# A minibinder against a YkgJ family cysteine cluster protein

The target was a YkgJ family cysteine cluster protein from Methanomicrobiales, or possibly one domain of it. Its site combined a helical surface, where aromatic side chains lay among charged ones, with loops whose backbone was open to hydrogen bonding.

Target sequence: MESEFSCTLCGRCCNGFGRYIRIDQQTGNTYRCTLTLTKETFRAIPDPGRSDLLKDRSYFRDHPHACPFLRKEDEERIICTIHGSRPRFCRDYVCCTGRIGRDSVICGEMKGRRDIRTDDPDLLRRWSELVALYGGSDDAVWKQQVQEALQKDGYEVVYYA

Starting binder, 63 residues: MKIRRFTYRGVPVKVEITKKYISVYLIEGKHEGLVMMMKKDSRYSDDLIIKFLADSLIELAQQ

Predicted structure:
């Protein structure tokens, strides 16, 4: 059974979604939008406490094609301000954050914040231990601890973001 | 399962198409890293999903 995806808040995949998501109209705190790839319309409502982030458009200076609802919340977190009301197209999407190899053969794929896809039982066990030890840490500490531990065990760890 | 390999806007990519998912891999020499996948939906053609995933991968490669 696949683990449920959880977003890493890195923004890296959503940085291109602005090519496909157009805001047509705003009425109060509700945005009527078109997914231009499919011509489907949807309603977006900013998540609680995140409407004010939409007023700051400085993010698009460096990411001109980003989804119009993507914002930098802090130095480590790039968020979807409409996560709770995002369209089904965005719910069907899964970001992989890196790969794990041994002897130059890929044996695991890191998904989301704390998830892994692997058929290697030693890696799965070790991953579970690392989630228990570091899963509550911020993402920078998590990535560092995972890389250090797995490389000490003889794995090769590559993060994509 | 179908596999397509191509160069998209200068970036070599591999796409894997299964019954439920379309997955895009970044090709780095001999290694193929799964980067993104999307659940198939009868409202969307495979080519539409592939274009979306490939465009998203290009954003990653340009950082």
């Amino acid at each position: 059974m696949e683990s449920e995806f959880s977003c890493t808040l890195c923004g890296r995949c959503c940085n291109g979604f602005g090519r496909y998501i157009r805001i047509d109209q705003q009425t109060g705190n509700t945005y009527r939008c078109t997914l231009t790839l499919t011509k489907e319309t949807f309603r977006a409502i900013p998540d609680p406490g995140r409407s004010d982030l939409l007023k700051d458009r400085s993010y698009f200076r460096d990411h001109p094609h980003a989804c119009p609802f993507l914002r930098k919340e802090d130095e480590e977190r790039i968020i979807c301000t409409i996560h709770g009301s995002r369209p089904r197209f965005c719910r069907d999407y899964v970001c992989c954050t890196g790969r794990i190899g041994r002897d130059s053969v890929i044996c695991g794929e890191m998904k989301g914040r704390r998830d892994i896809r692997t058929d290697d039982p030693d890696l799965l066990r070790r991953w579970s231990e690392l989630v228990a030890l570091y899963g509550g840490s911020d993402d920078a500490v998590w990535k560092q601890q995972v890389q250090e531990a797995l490389q000490k065990d003889g794995y090769e760890v590559v993060y994509y973001a | 399962m179908k596999i397509r390999r191509f160069t998209y806007r200068g970036v070599p990519v591999k796409v894997e198409i299964t019954k439920k998912y379309i997955s895009v891999y970044l090709i780095e020499g001999k290694h193929e890293g799964l980067v993104m996948m999307m659940k198939k939906d009868s409202r969307y053609s495979d080519d539409l999903i592939i274009k979306f995933l490939a465009d998203s991968l290009i954003e990653l490669a340009q950082q």

All structures were modelled, and whether a change strengthened, weakened or preserved binding was decided by computation rather than measurement. Each trial was made from, and compared with, the best design up to that point, called the reference.

At the start, the binder's fourth strand formed backbone hydrogen bonds with target D92, V94 and C96. The following loop met target T38, E40 and R88, and the binder's helix ran from target L37 past a group of aromatic rings to target R12.

## The helix and the loop before it

Trial 1 introduced F to Y at position 52, and the result was a predicted decline in binding. Binder F52, in the helix, had nestled among target F17, Y20, L37, F89 and Y93. The variant could not be placed reliably on the target. Its added hydroxyl may have been costly to bury in these mostly nonpolar surroundings, at least with the rest of the binder unaltered.

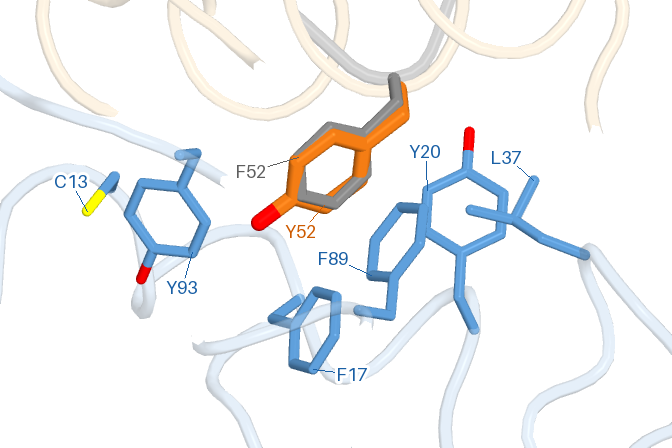
F to Y at position 52 is shown with target F17, Y20, L37, F89 and Y93, the old side chain in gray, the new in orange and the target's residues in blue. Here and below, any dashes link polar atoms that lie close in one sampled model; the text counts only contacts that most of the models share.

When trial 2 put D to Y at position 41, R to W at position 43 and L to D at position 48 into the reference, computed binding declined. In the binder's loop, D41 and R43 had formed salt bridges with target R88 and E40, respectively, while L48 in its helix had rested on target L37 and T38. No dependable model of the new complex emerged. Removing the charge pairs or placing a carboxylate beside a leucine could each have done harm.

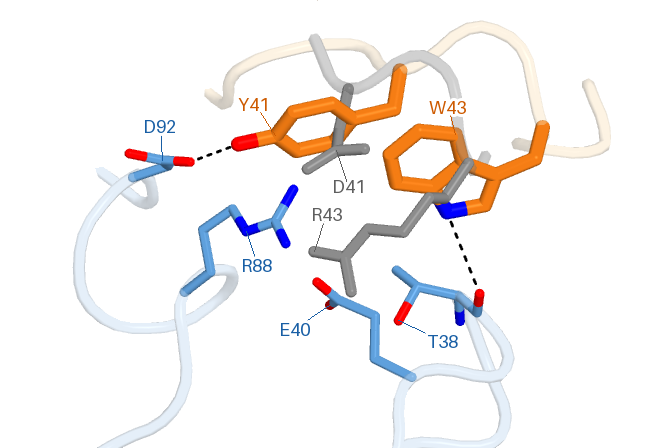
D to Y at position 41 and R to W at position 43 appear with target T38, E40, R88 and D92.

## The strands and their surroundings

Trial 3, L to M at position 34, could be called neutral for predicted binding. On the binder's fourth strand, L34 had lain against target C96 and E109, whereas the more flexible methionine found no lasting partner. The leucine's contacts apparently contributed little in this arrangement.

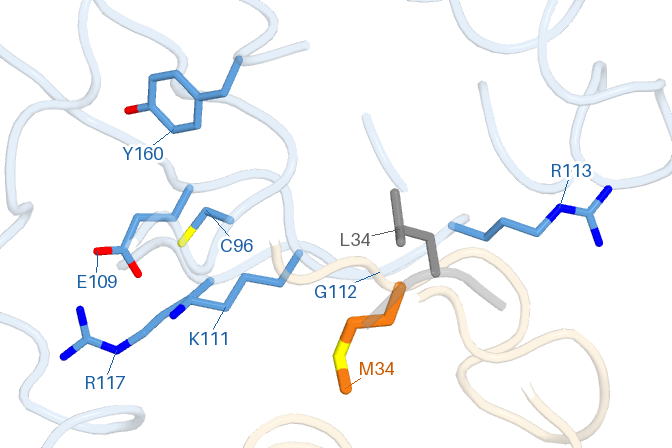
L to M at position 34 is drawn with target C96, E109 and nearby residues.

In trial 4, there was reason to expect that V to W at position 35 made binding neither stronger nor weaker. Binder V35 had touched target Y160 and shared a backbone hydrogen bond with target C96. Tryptophan instead spread over target C96, T97 and A161 without that bond, so gains and losses may have cancelled.

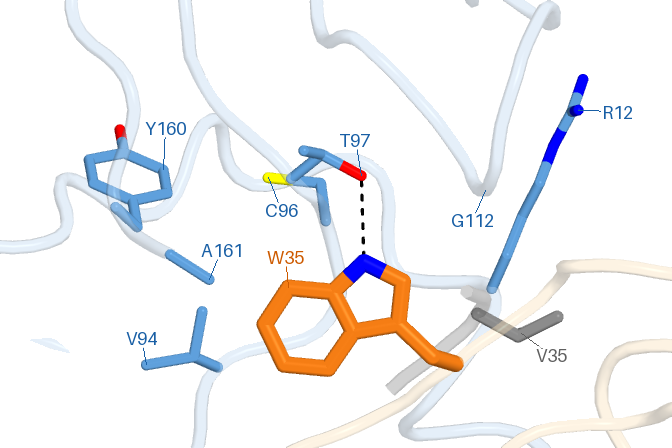
V to W at position 35 is shown with target C96, T97, Y160 and A161.

Trial 5 introduced R to A at position 9, Y to R at position 21, Y to A at position 25 and D to E at position 41, and gave no shift in predicted binding. The change at loop position 9 removed a positive charge near target R19. On the third strand, position 21 traded a hydrogen bond to target E2 for contact with target A161, and position 25 lost a glancing touch on target E109. Binder E41 lacked the old bridge to target R88 and stayed near the like charge of target D92, while binder E32 gained a bridge to target R114. These electrostatic effects may have offset one another.

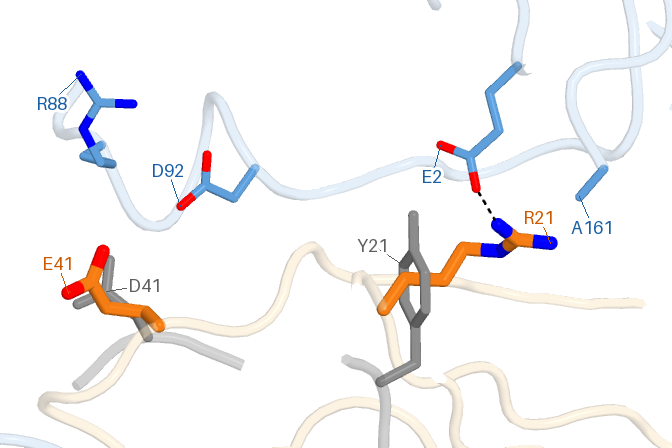
D to E at position 41 and Y to R at position 21 appear with target E2, R88, D92 and A161.

## The helix face and the neighboring sheet

When trial 6 brought in F to W at position 52, D to L at position 55, E to K at position 59 and Q to I at position 63, modelled binding weakened. Binder D55 had hydrogen-bonded to target Y20, and binder E59 had paired with target R19; the terminal glutamine had no regular partner. The variant's placement was uncertain. Crowding by tryptophan among the target's rings and repulsion between lysine and target R19 were plausible causes, but neither was isolated.

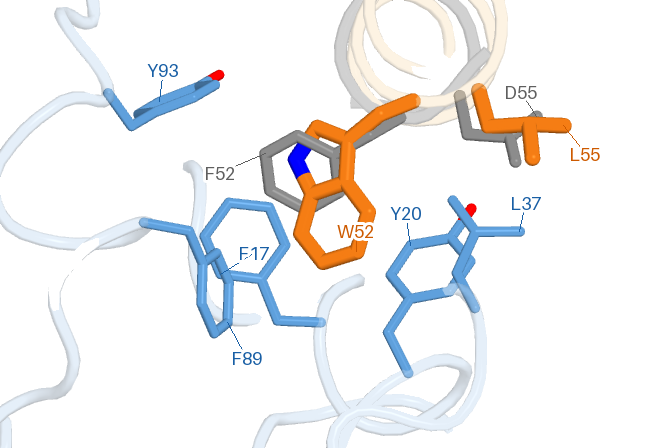
F to W at position 52 and D to L at position 55 are drawn with target F17, Y20, L37, F89 and Y93.

Trial 7, Y to N at position 21, counted as neutral in the predictions. The shorter side chain lost the hydrogen bond to target E2, suggesting that this bond was dispensable. The binder also moved, bringing its M37 against target A161 and its Q63 into a hydrogen bond with target N15.

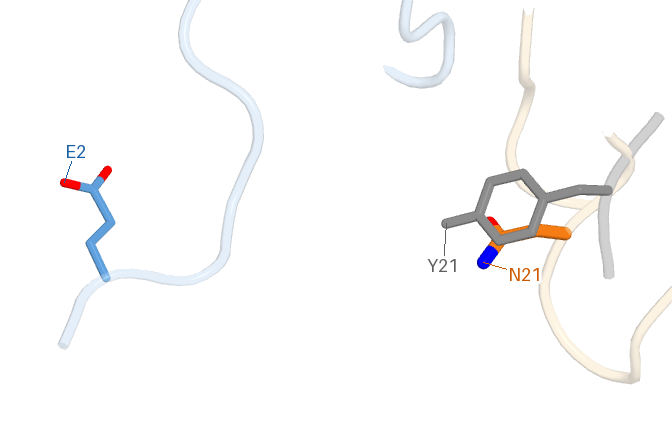
Y to N at position 21 is shown with target E2.

Trial 8 combined L to E at position 48, E to A at position 59 and L to E at position 60, and there was reason to expect weaker binding. Along the helix, binder L48 had met target L37 and T38, binder E59 had bridged to target R19, and binder L60 had leaned on target R12. No trustworthy arrangement was found for the variant. A charge at the nonpolar contact of position 48, or the loss of reach at 59, might have been responsible.

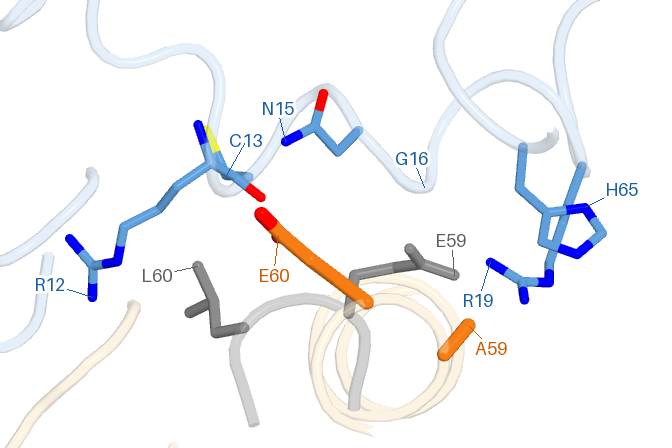
L to E at position 60 and E to A at position 59 appear with target R12, N15, G16 and R19, the variant laid onto the earlier design's pose.

Introducing E to Q at position 32, M to A at position 36 and F to Y at position 52 in trial 9 produced no shift in computed binding. This time binder Y52 kept the same partners as phenylalanine. On the fourth strand, binder Q32 made a hydrogen bond involving backbone with target R99, and binder A36 still touched target Y93, to which binder S56 now hydrogen-bonded. The smaller residue at 36 may have made room for tyrosine, whose cost in trial 1 evidently depended on context.

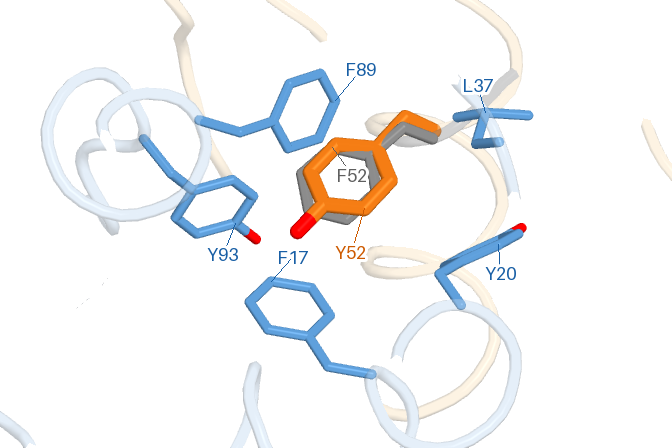
F to Y at position 52 is drawn among target F17, Y20, L37, F89 and Y93.

When L to V at position 60 entered the reference in trial 10, predicted binding held steady. Both side chains rested against target R12 near the end of the binder's helix, so leucine's extra length seemed unnecessary.

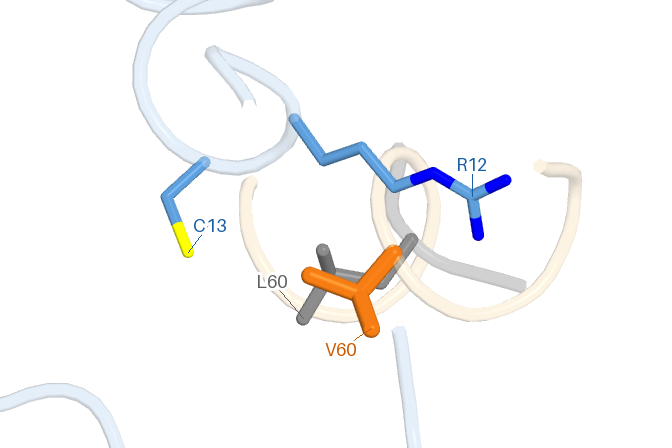
L to V at position 60 is shown with target R12 and C13.

Trial 11, with R to P at position 43, F to V at position 52 and D to L at position 55, could be called neutral for modelled binding. Proline gave up the salt bridge to target E40, but touched target R88 without arginine's like charge. Valine reached only target L37 and F89, and binder L55 met target L37 instead of Y20. The binder resettled, gaining strand contacts with target V94, C96 and E109, which may have compensated for the missing ring.

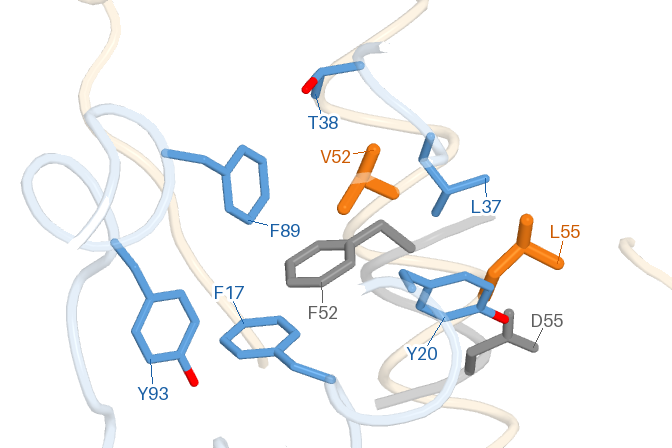
F to V at position 52 and D to L at position 55 appear with target F17, Y20, L37, F89 and Y93.

In trial 12, M to F at position 37, M to K at position 38 and L to E at position 60 were expected to leave binding neither stronger nor weaker. Binder F37 kept the backbone bond to target V94 and added contact with target V94, Y160 and A161. Lysine, long and flexible like methionine, preserved contact with target F89 and D92, and binder E60 formed a salt bridge with target R12. The contacts did not explain why these additions brought no gain. The starting design remained the reference.

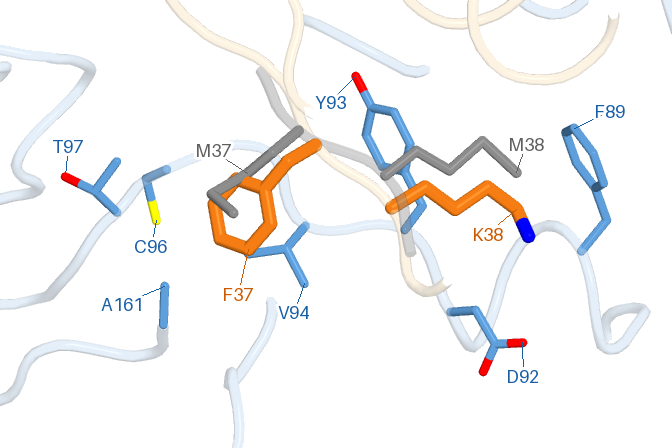
M to F at position 37 and M to K at position 38 are drawn with target F89, D92, V94 and A161.

Trial 13 introduced E to F at position 59, and the result was an improvement in predicted binding. The glutamate had touched target N15 and G16 and paired with target R19. Phenylalanine lay against those same residues and reached target H65, while binder D55 took over the salt bridge to target R19. The ring probably helped by covering more surface, including the arginine's long side chain, while that charge still had a partner. This design became the reference.

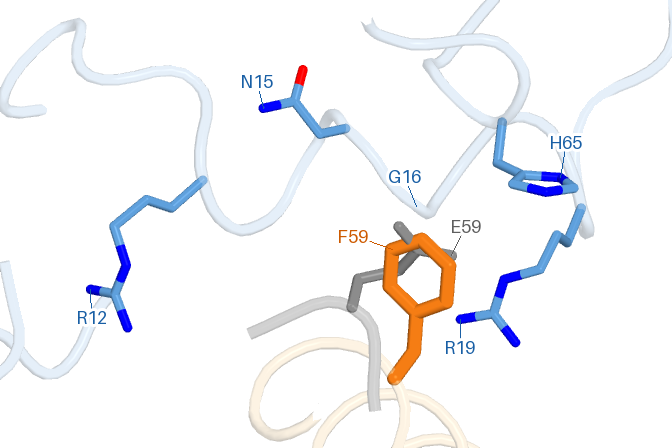
E to F at position 59 is shown with target N15, G16, R19 and H65.

When trial 14 added S to N at position 23, Y to W at position 44 and F to I at position 52, computed binding fell sharply. Position 23, on the third strand, lost a hydrogen bond to target R117. Binder W44 still covered target T38, E40 and F89, but target E40 lost both the tyrosine's hydrogen bond and its bridge to binder R43. Isoleucine kept target L37 and F89 and lost F17, Y20 and Y93. Since valine had shed the same contacts without net cost in trial 11, the large decline may have reflected several losses together.

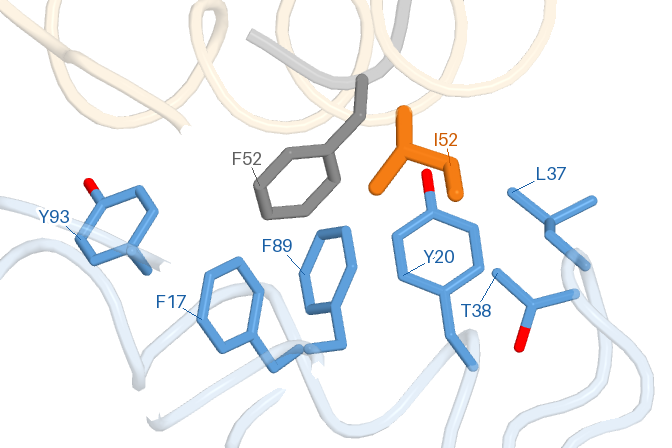
F to I at position 52 appears with target F17, Y20, L37, F89 and Y93.

## The fourth strand and the helix

Trial 15, with V to A at position 35, K to N at position 40 and L to E at position 60, could be called a predicted winner. Binder V35 had rested on target C96; alanine instead paired its backbone with target K111, and binder G33 did likewise with target R113. Binder E60 kept contact with target R12 and formed salt bridges to it and to target K111, while loop position 40 stayed unengaged. Binder K14 and E32 also gained bridges, to target D139 and R114. A smaller residue at 35 may have let the strand approach the target's basic loop, although no single change could be credited. All three were carried forward.

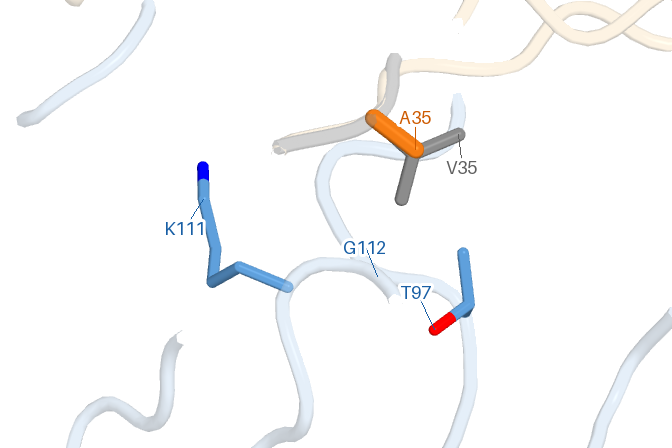
V to A at position 35 is drawn with target T97, K111 and G112, the old binder laid onto the new pose.

In trial 16, there was reason to expect that K to N at position 51 left binding much as it was. Neither side chain at this helix position engaged the target consistently, which probably explained the indifference. The change was not kept.

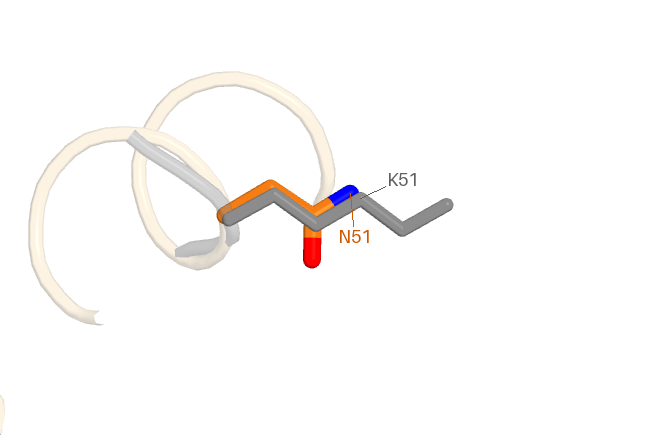
K to N at position 51 is shown, with no target residue near enough to draw.

Trial 17 introduced Y to F at position 21, G to F at position 33, M to K at position 38 and S to M at position 56, and predicted binding improved. In the helix, serine had only grazed the target, whereas methionine settled against target C13, G16 and F17. Binder M38 had met target F89, D92 and Y93; lysine bridged to target E4, lay along target D92 and V94, and bonded to the backbone of D92. Position 21 left target Y160 and A161, and position 33 lost its backbone bond to target R113, both new rings making only faint contact. The binder shifted, its L34 now meeting target T97 and G112. Fuller helix packing and a reseated strand may together have outweighed the losses, and all four changes were kept.

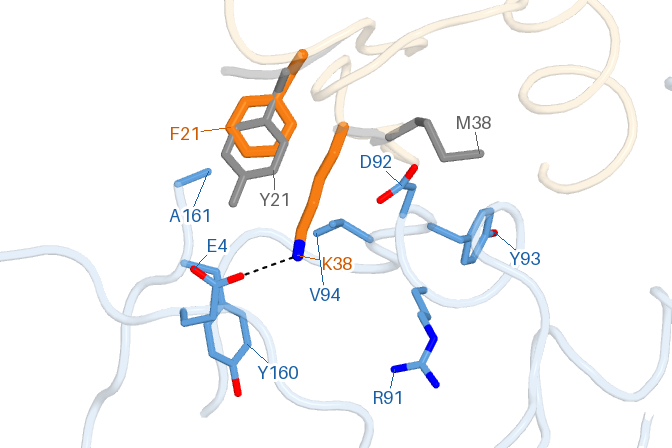
M to K at position 38 and Y to F at position 21 appear with target E4, D92, V94, Y160 and A161.

## The whole interface

The best design carried the changes of trials 13, 15 and 17. It was predicted to bind far better than the starting design, and its interface was modelled with confidence.

Final binder: MKIRRFTYRGVPVKVEITKKFISVYLIEGKHEFLAMMKKNDSRYSDDLIIKFLADMLIFEAQQ

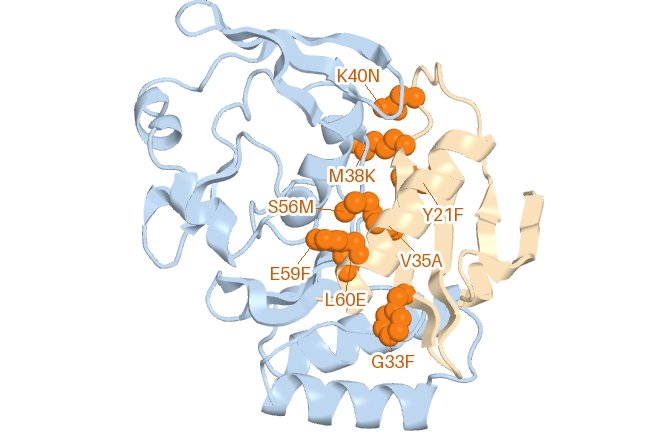
The final complex is shown with the target in pale blue, the binder in pale orange and the side chains that differ from the start as orange spheres.

The predictions favored a binder helix with a nonpolar face: L48 on target L37 and T38, F52 among the target's aromatic rings, L53 on target Y93, M56 against target F17, and F59 beside target R19 and H65. Only the ring at 59 improved predicted binding as a lone change. Polar partners bordered this face, with binder R43 and Y44 holding target E40, and binder E60 finally pairing with target K111 and R117.

Along the fourth strand, they favored backbone pairing, from binder L34, M36 and K38 to target K111, V94 and D92, respectively. The bonds to target V94 and D92 had moved by one binder residue since the start, and binder M37 now lay against target F89 and Y93. A small side chain at 35 and a lysine at 38 suited this arrangement, though both arrived with other changes.

The predictions disfavored tyrosine alone at 52, and combinations that put an acid at 48 or stripped target E40 of its polar partners. Replacing binder F52 was tolerated in some combinations but never brought a gain, so phenylalanine remained the best-supported choice at the center of the site.